# Substitutions in a minibinder against a DUF7793 protein

The target is a DUF7793 domain-containing protein from *Cytophaga hutchinsonii*. Its binding site is a largely hydrophobic helical surface bordered by charged side chains, which a 66-residue minibinder covers with two helices.

Target sequence: MSKKYESECIKFYIEEGILYGIYLAPVLTLEVAQEVVKQRLLFAAGVTYPVLADIRNIKSVTSQARAFFAKPESNTFISAGALIVNNIFLETIGNIFIYLNKPSIPSRLFRNEQDAVKWLKTFL

Starting binder: MPRYSEAEKREVRRMLARGVDRMMREMEREIERARREGNGGAEAEIRAQYRGQMEFLRDEVDRALD

Folding the sequences together gives this model.
């Protein structure tokens, strides 16, 4: 039986060794970011996964939430991160700033889930 | 101390060029779709939106690379 978690902010599930996080909240505040990481750590139960984060519903992210996610501790038990966005502009600017900031885990934005899953499977 | 190597700057410029090219092609597809659907009057708005995004992207990259 597949394990799942759902709140008003996020859904988690695992398929084919990939941890999916489907963001439901339109605004990603520090409080939401802290809760998301806490619940992911509980959900992963000490197992490291490649993570697919679907952020297509997010309209804005506060500066404090961005800083929180940038901390290496927020990537605990993540082997690679793929973020799903809905347009080429976000994909382009996001991948440029990921390249320049060199996050603690391999990270990349995609416009479609299929390409993201293919990339994440190289980390299994 | 320079923040980024010349190789890193070149790679970012390549990523930018590819992204702008993809945005240009997507813009043209949206305009053509609008024309086919009887909404040809939207062309100016579509061009302005994409131009604004491409200009913002170029400016942010220039600023980041100094």

Residues numbered above 66 belong to the target, and the rest to the binder unless stated otherwise. Each mutant is built on, and compared with, the best design so far, called the incumbent. All structures and outcomes are computed predictions about the interface, not measurements.

## Phe15, Gln22 and Ala61

The first mutant has phenylalanine in place of Met15, which touches Asn95, Ile96 and Tyr99; glutamine in place of Arg22, which pairs with Glu91; and alanine in place of Val61, which meets Ile96. It ranks far lower. Phe15 keeps methionine's partners, but the salt bridge and several second-helix contacts vanish, plausibly explaining the drop.

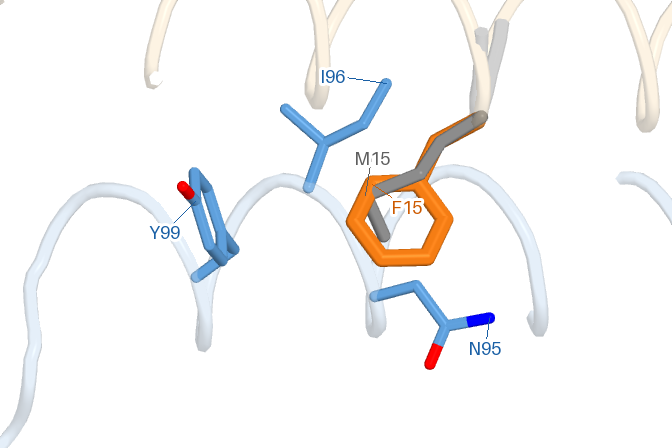
Phenylalanine (orange) in place of Met15 (gray), beside target Asn95, Ile96 and Tyr99 (blue). Only one of the repeated predictions is pictured each time, with dashes for its possible hydrogen bonds; the discussion ignores those that don't recur across predictions.

## Phe4, Val15 and Tyr22

Phenylalanine stands in place of Tyr4, against Leu100, with valine in place of Met15 and tyrosine in place of the salt-bridging Arg22. The mutant underperforms in silico. Tyr22 hydrogen-bonds to Arg111, but this probably cannot offset losing the Glu91 bridge and Val15 reaching only Ile96.

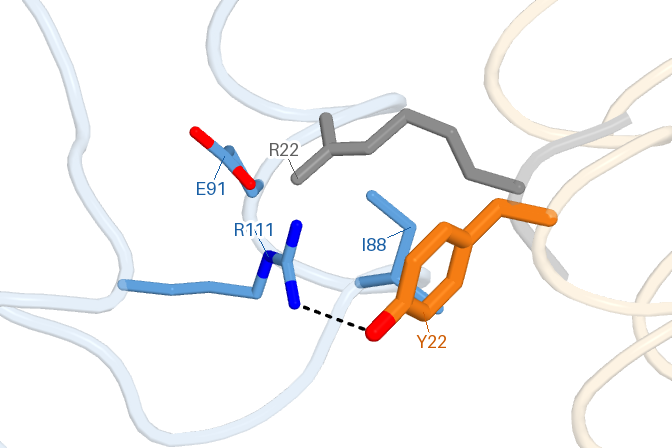
Tyrosine in place of Arg22, near target Ile88, Glu91 and Arg111.

## Arg11 and Glu51

This mutant carries arginine in place of Glu11, which rests on Tyr99, and glutamate in place of Arg51, which has no stable partner on the target. It comes out ahead in the prediction, and both substitutions are carried forward. Arg11 still meets Tyr99 and Glu51 stays off the target, so their contacts leave the gain unexplained.

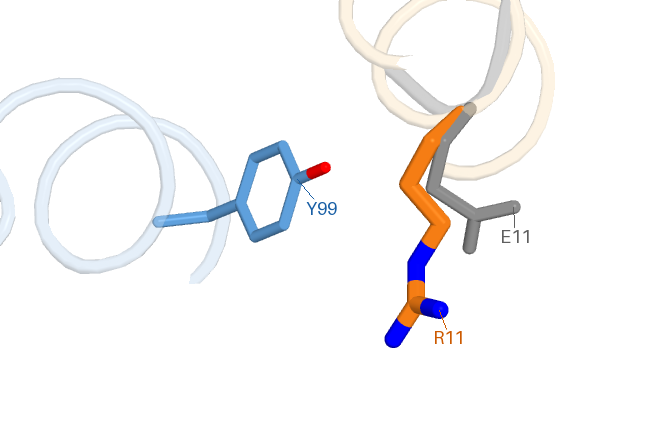
Arginine in place of Glu11, beside target Tyr99.

## Glu11, Glu24 and Thr64

Glutamate appears in place of both Arg11, on Tyr99, and the noncontacting Met24, with threonine in place of Ala64, which grazes Leu100. The result is inferior by the score. Thr64 gains a hydrogen bond to target Arg66; undoing Arg11 may outweigh it, though that effect is not isolated.

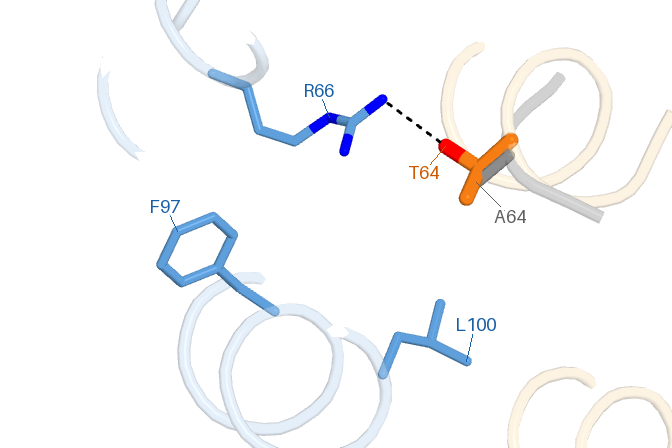
Threonine in place of Ala64, near target Arg66, Phe97 and Leu100.

## Asp8 and Gly64

Glu8 lies against Tyr99 and pairs with Lys102. Aspartate in its place, with glycine in place of Ala64 near Leu100, is predicted to weaken binding. Asp8 keeps both partners and adds a hydrogen bond to Tyr99, so the cost may lie in glycine's tendency to destabilize helices.

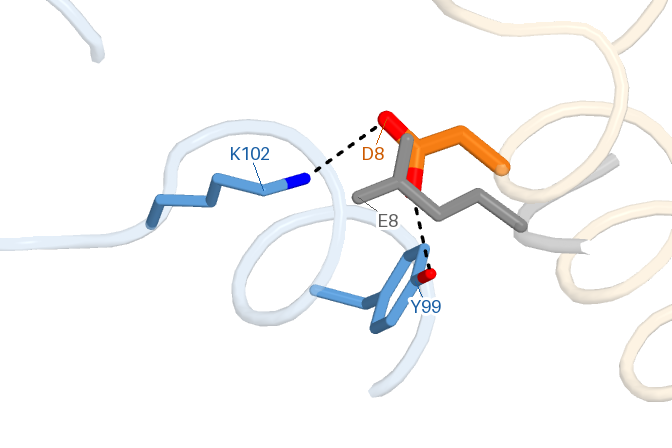
Aspartate in place of Glu8, with target Tyr99 and Lys102.

## Pro19, Lys22 and Ala23

Proline goes in place of Gly19, which skims Ile88 and Thr92; lysine in place of Arg22, the partner of Glu91; and alanine in place of Met23, which spans Ile88 and Phe89. The mutant falls far behind in the prediction. Pro19 lies against Ile88 and Thr92 but probably strains the helix, while Lys22 loses the salt bridge and Ala23 loses Ile88.

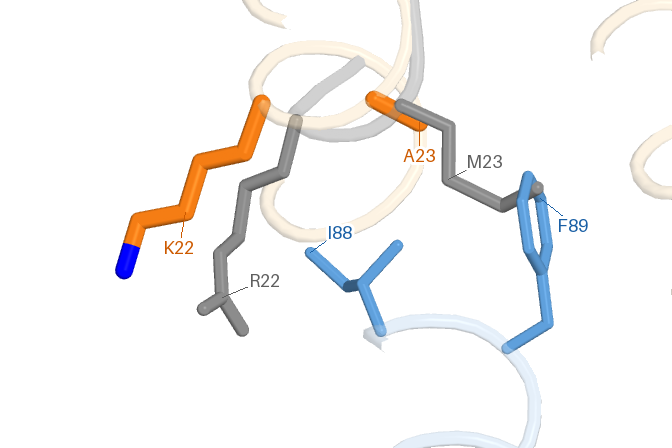
Lysine and alanine in place of Arg22 and Met23, by target Ile88 and Phe89.

## Tyr23 and Ile65

With tyrosine in place of Met23, on Ile88 and Phe89, and isoleucine in place of Leu65, on Leu100, the design ranks lower. Neither Tyr23 nor Gln53 holds Phe89, Ile65 only brushes Leu100, and Glu60 loses the incumbent's salt bridge to target Arg66. A rigid ring may fit here less readily than flexible methionine.

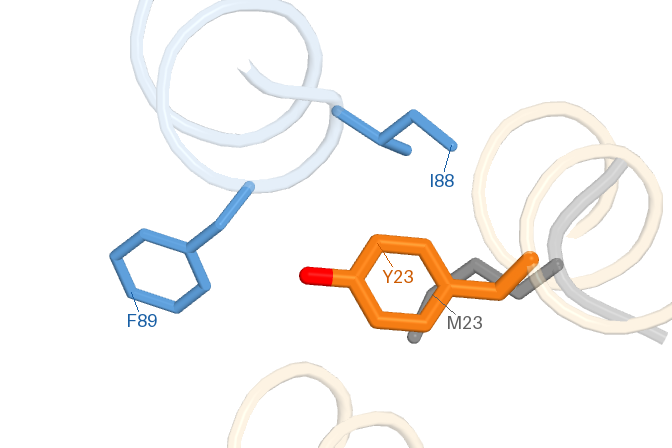
Tyrosine in place of Met23, by target Ile88 and Phe89.

## Tyr12, Ile16 and Ala57

Here tyrosine is in place of Val12, which sits among Ile96, Tyr99 and Leu100; isoleucine in place of Leu16, which grazes Ile96; and alanine in place of Leu57, which covers Phe89, Thr92 and Ile93. Binding is predicted to weaken greatly. Ile16 gains contact with Thr92 and Ile96, but Ala57 probably leaves a cavity, and Tyr12 loses Ile96 and seems to crowd Glu8 and Arg11 off Tyr99.

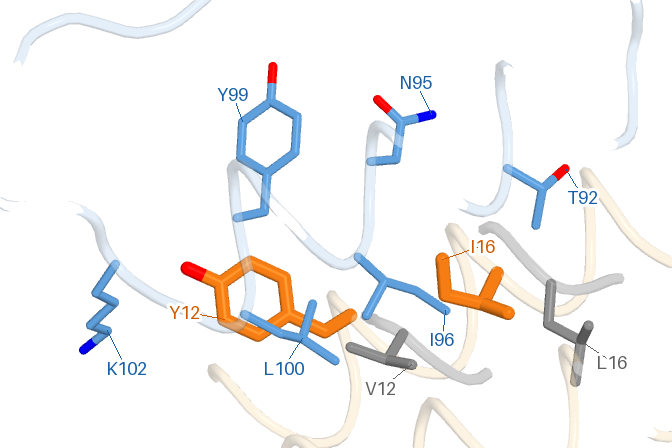
Tyrosine and isoleucine in place of Val12 and Leu16, facing target Thr92, Ile96, Tyr99 and Leu100.

## Gln26 and Ser56

Glutamine in place of Glu26, on Ile88, and serine in place of Phe56, on Phe89, leave the ranking about level, and the incumbent stays. Gln26 keeps Ile88, whereas Ser56 scarcely reaches Phe89, suggesting that this aromatic contact is dispensable.

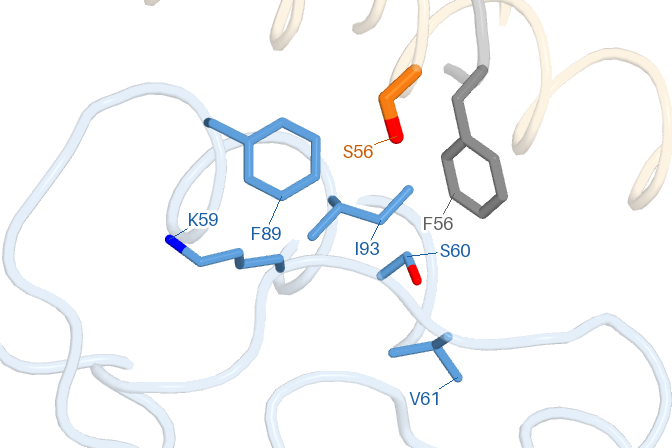
Serine in place of Phe56, near target Ser60, Val61 and Phe89.

## Gln60 and Met63

Glu60 hydrogen-bonds to target Ser63 and pairs with target Arg66, while binder Arg63 brushes that same serine. Glutamine in place of Glu60 and methionine in place of Arg63 score much like the incumbent and are not kept. Met63 makes no lasting contact, but Gln60 settles against Ile93 and Phe97, perhaps compensating for the lost polar bonds.

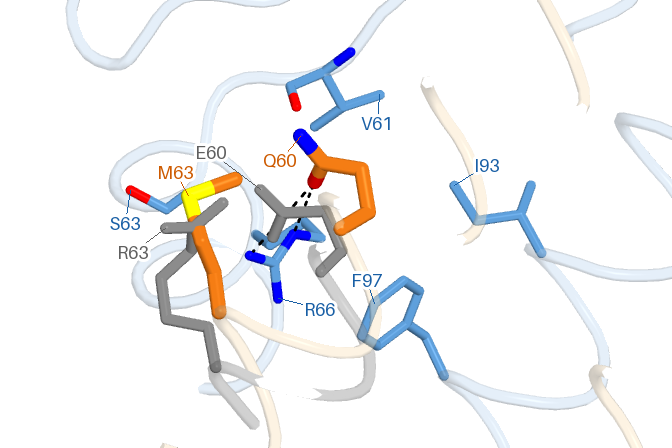
Glutamine and methionine in place of Glu60 and Arg63, near target Ser63, Arg66, Ile93 and Phe97.

## Asp8, Arg23 and Arg56

Aspartate in place of Glu8, the partner of Lys102, is combined with arginine in place of both Met23 and Phe56, which touch Phe89. This mutant is far inferior by the score. Asp8 hydrogen-bonds to Tyr99 but lacks the salt bridge, and Phe89 is largely uncovered, probably because charged side chains suit this hydrophobic patch poorly.

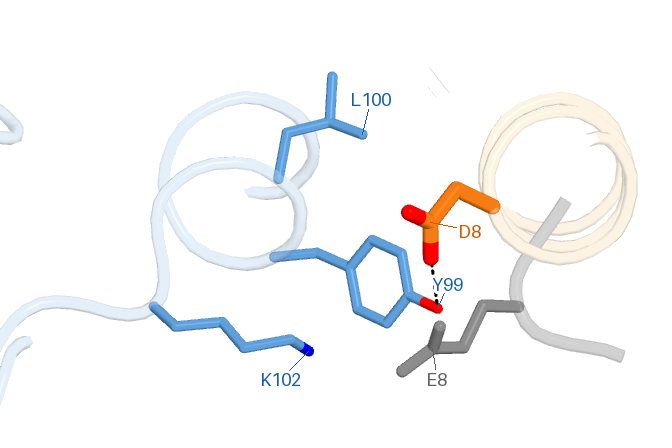
Aspartate in place of Glu8, near target Tyr99, Leu100 and Lys102.

## Phe57 and Ser60

Phenylalanine sits in place of Leu57, on Phe89, Thr92 and Ile93, and serine in place of Glu60, bonded to target Ser63 and Arg66. The pair underperforms in silico. Phe57 misses Thr92 and Ser60 makes neither polar bond, losses that apparently outweigh new contacts elsewhere, including a bridge from Glu26 to Arg111.

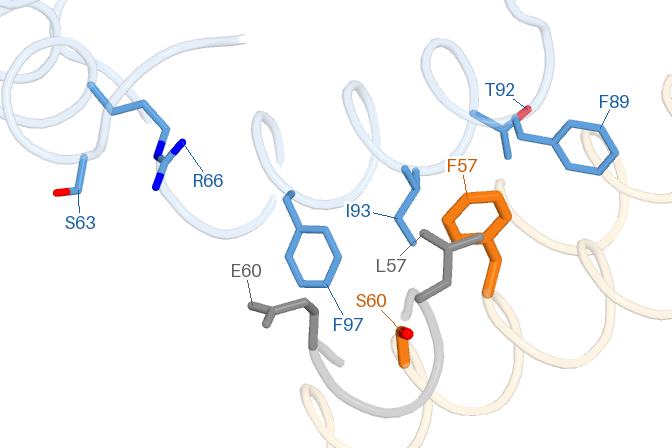
Phenylalanine and serine in place of Leu57 and Glu60, near target Arg66, Phe89, Thr92 and Ile93.

## Leu4, Arg8 and Phe65

Tyr4 and Leu65 both touch Leu100. Leucine and phenylalanine in their respective places, with arginine in place of the salt-bridging Glu8, make little difference to the prediction, so the incumbent remains. Leu4 keeps Leu100 and Phe65 leaves it. Arg8 faces the like charge of Lys102, perhaps offset by its hydrogen bond to the Tyr99 backbone and by new second-helix contacts.

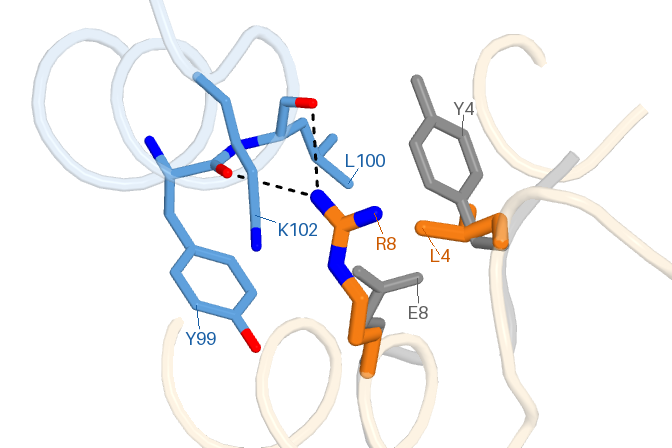
Arginine and leucine in place of Glu8 and Tyr4, by target Tyr99, Leu100 and Lys102.

## Ile8, Val23 and Tyr60

Isoleucine and tyrosine stand in place of Glu8 and Glu60, which pair with target Lys102 and Arg66, and valine in place of Met23, on Ile88 and Phe89. The mutant ranks far lower. Tyr60 lies across target Arg66, Ile93 and Ile96, but both salt bridges disappear and Val23 misses Phe89, probably a cumulative cost.

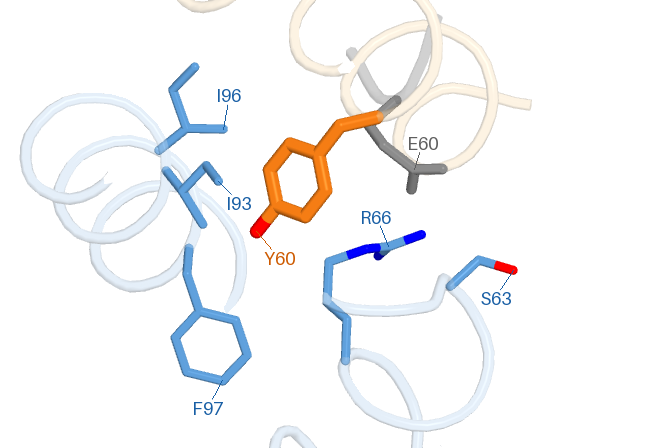
Tyrosine in place of Glu60, by target Arg66, Ile93 and Ile96.

## Asn19, Asp60 and Leu64

This mutant has asparagine in place of Gly19, which skims Ile88 and Thr92; aspartate in place of Glu60, bonded to target Ser63 and Arg66; and leucine in place of Ala64, which grazes Leu100. The combination is predicted to strengthen binding and becomes the incumbent. Asn19 fits against Ile88 and Thr92, hydrogen-bonding to the latter, Asp60 keeps only the salt bridge, and Leu64 takes over Leu100 from Leu65. Filling two gaps is the likely benefit, even though Met15 slips off Tyr99.

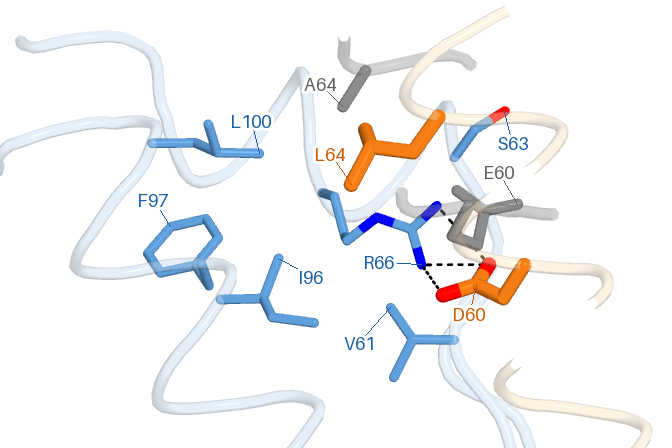
Aspartate and leucine in place of Glu60 and Ala64, with target Arg66 and Leu100.

## Leu3, Arg8 and Lys64

Leucine in place of the noncontacting Arg3 accompanies arginine in place of Glu8, paired with Lys102, and lysine in place of Leu64, on Leu100. The design comes out behind in the prediction. Arg8 and Lys64 approach target Lys102 and Arg66 respectively, so repulsion probably compounds the lost bridge and packing.

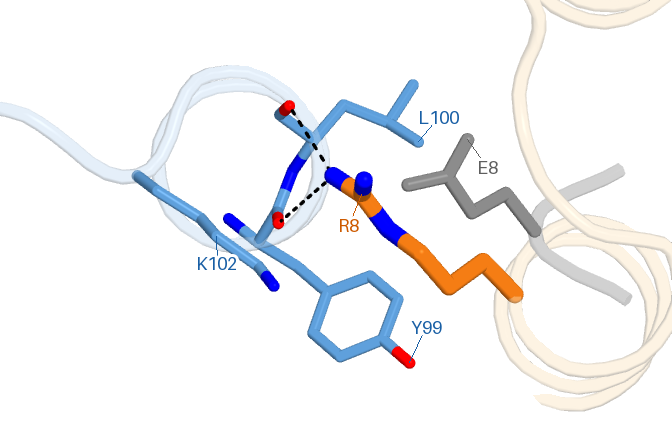
Arginine in place of Glu8, near target Tyr99 and Lys102.

## Leu3, Ile11 and Ile12

Leucine is again in place of Arg3, now with isoleucine in place of both Arg11, on Tyr99, and Val12, among Ile96, Tyr99 and Leu100. By the score, this mutant is inferior. Both isoleucines keep their predecessors' partners, but Met15 loses Ile96, possibly displaced by the extra bulk at position 12.

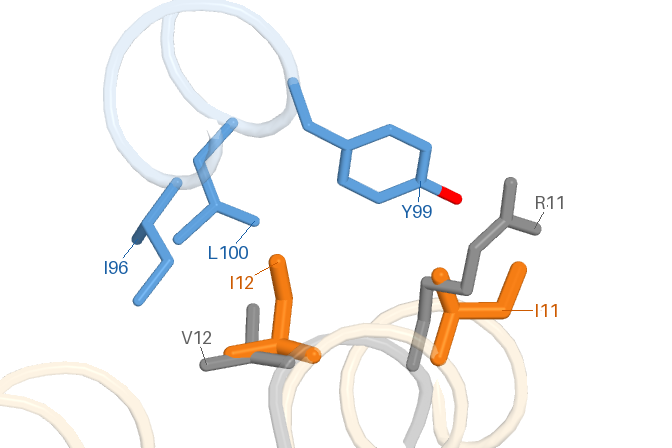
Isoleucine in place of Val12 and Arg11, against target Ile96, Tyr99 and Leu100.

## The final design and the target's preferences

The best design is the mutant with Asn19, Asp60 and Leu64, which also inherits Arg11 and Glu51. It ranks far higher than the start, and its interface is predicted with confidence.

Final binder: MPRYSEAEKRRVRRMLARNVDRMMREMEREIERARREGNGGAEAEIRAQYEGQMEFLRDDVDRLLD

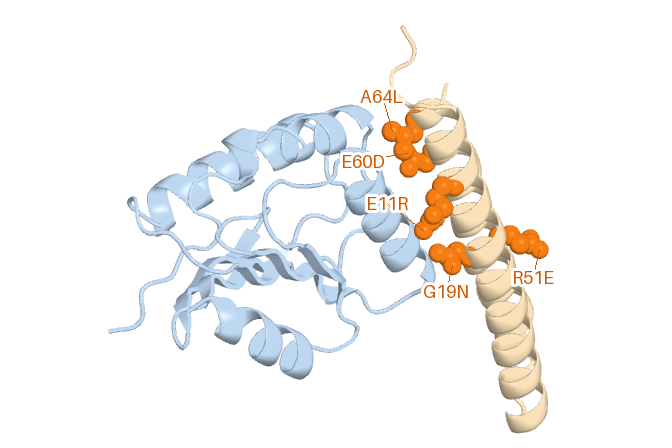
The final complex, with the target pale blue, the binder pale orange and the substituted side chains as orange spheres.

The predictions favor aliphatic side chains of well-matched size along the target's hydrophobic helix: Val12 and Met15 around Ile96, Met23 across Ile88 and Phe89, Leu57 over Phe89, Thr92 and Ile93, and Leu64 on Leu100. Around this core they favor a compact hydrogen-bonding residue at 19 for Thr92, arginine at 11 beside Tyr99 and at 22 opposite Glu91, and acidic residues at 8 and 60 facing target Lys102 and Arg66. Either acid appears replaceable when other contacts compensate, and the ring at 56 seems optional.

The same predictions disfavor added bulk at 12, aromatic, charged or shorter replacements for Met23, alanine or phenylalanine at 57, positive charge at 64, and new proline or glycine within the helices. Because every mutant combines substitutions, each of these preferences remains an inference.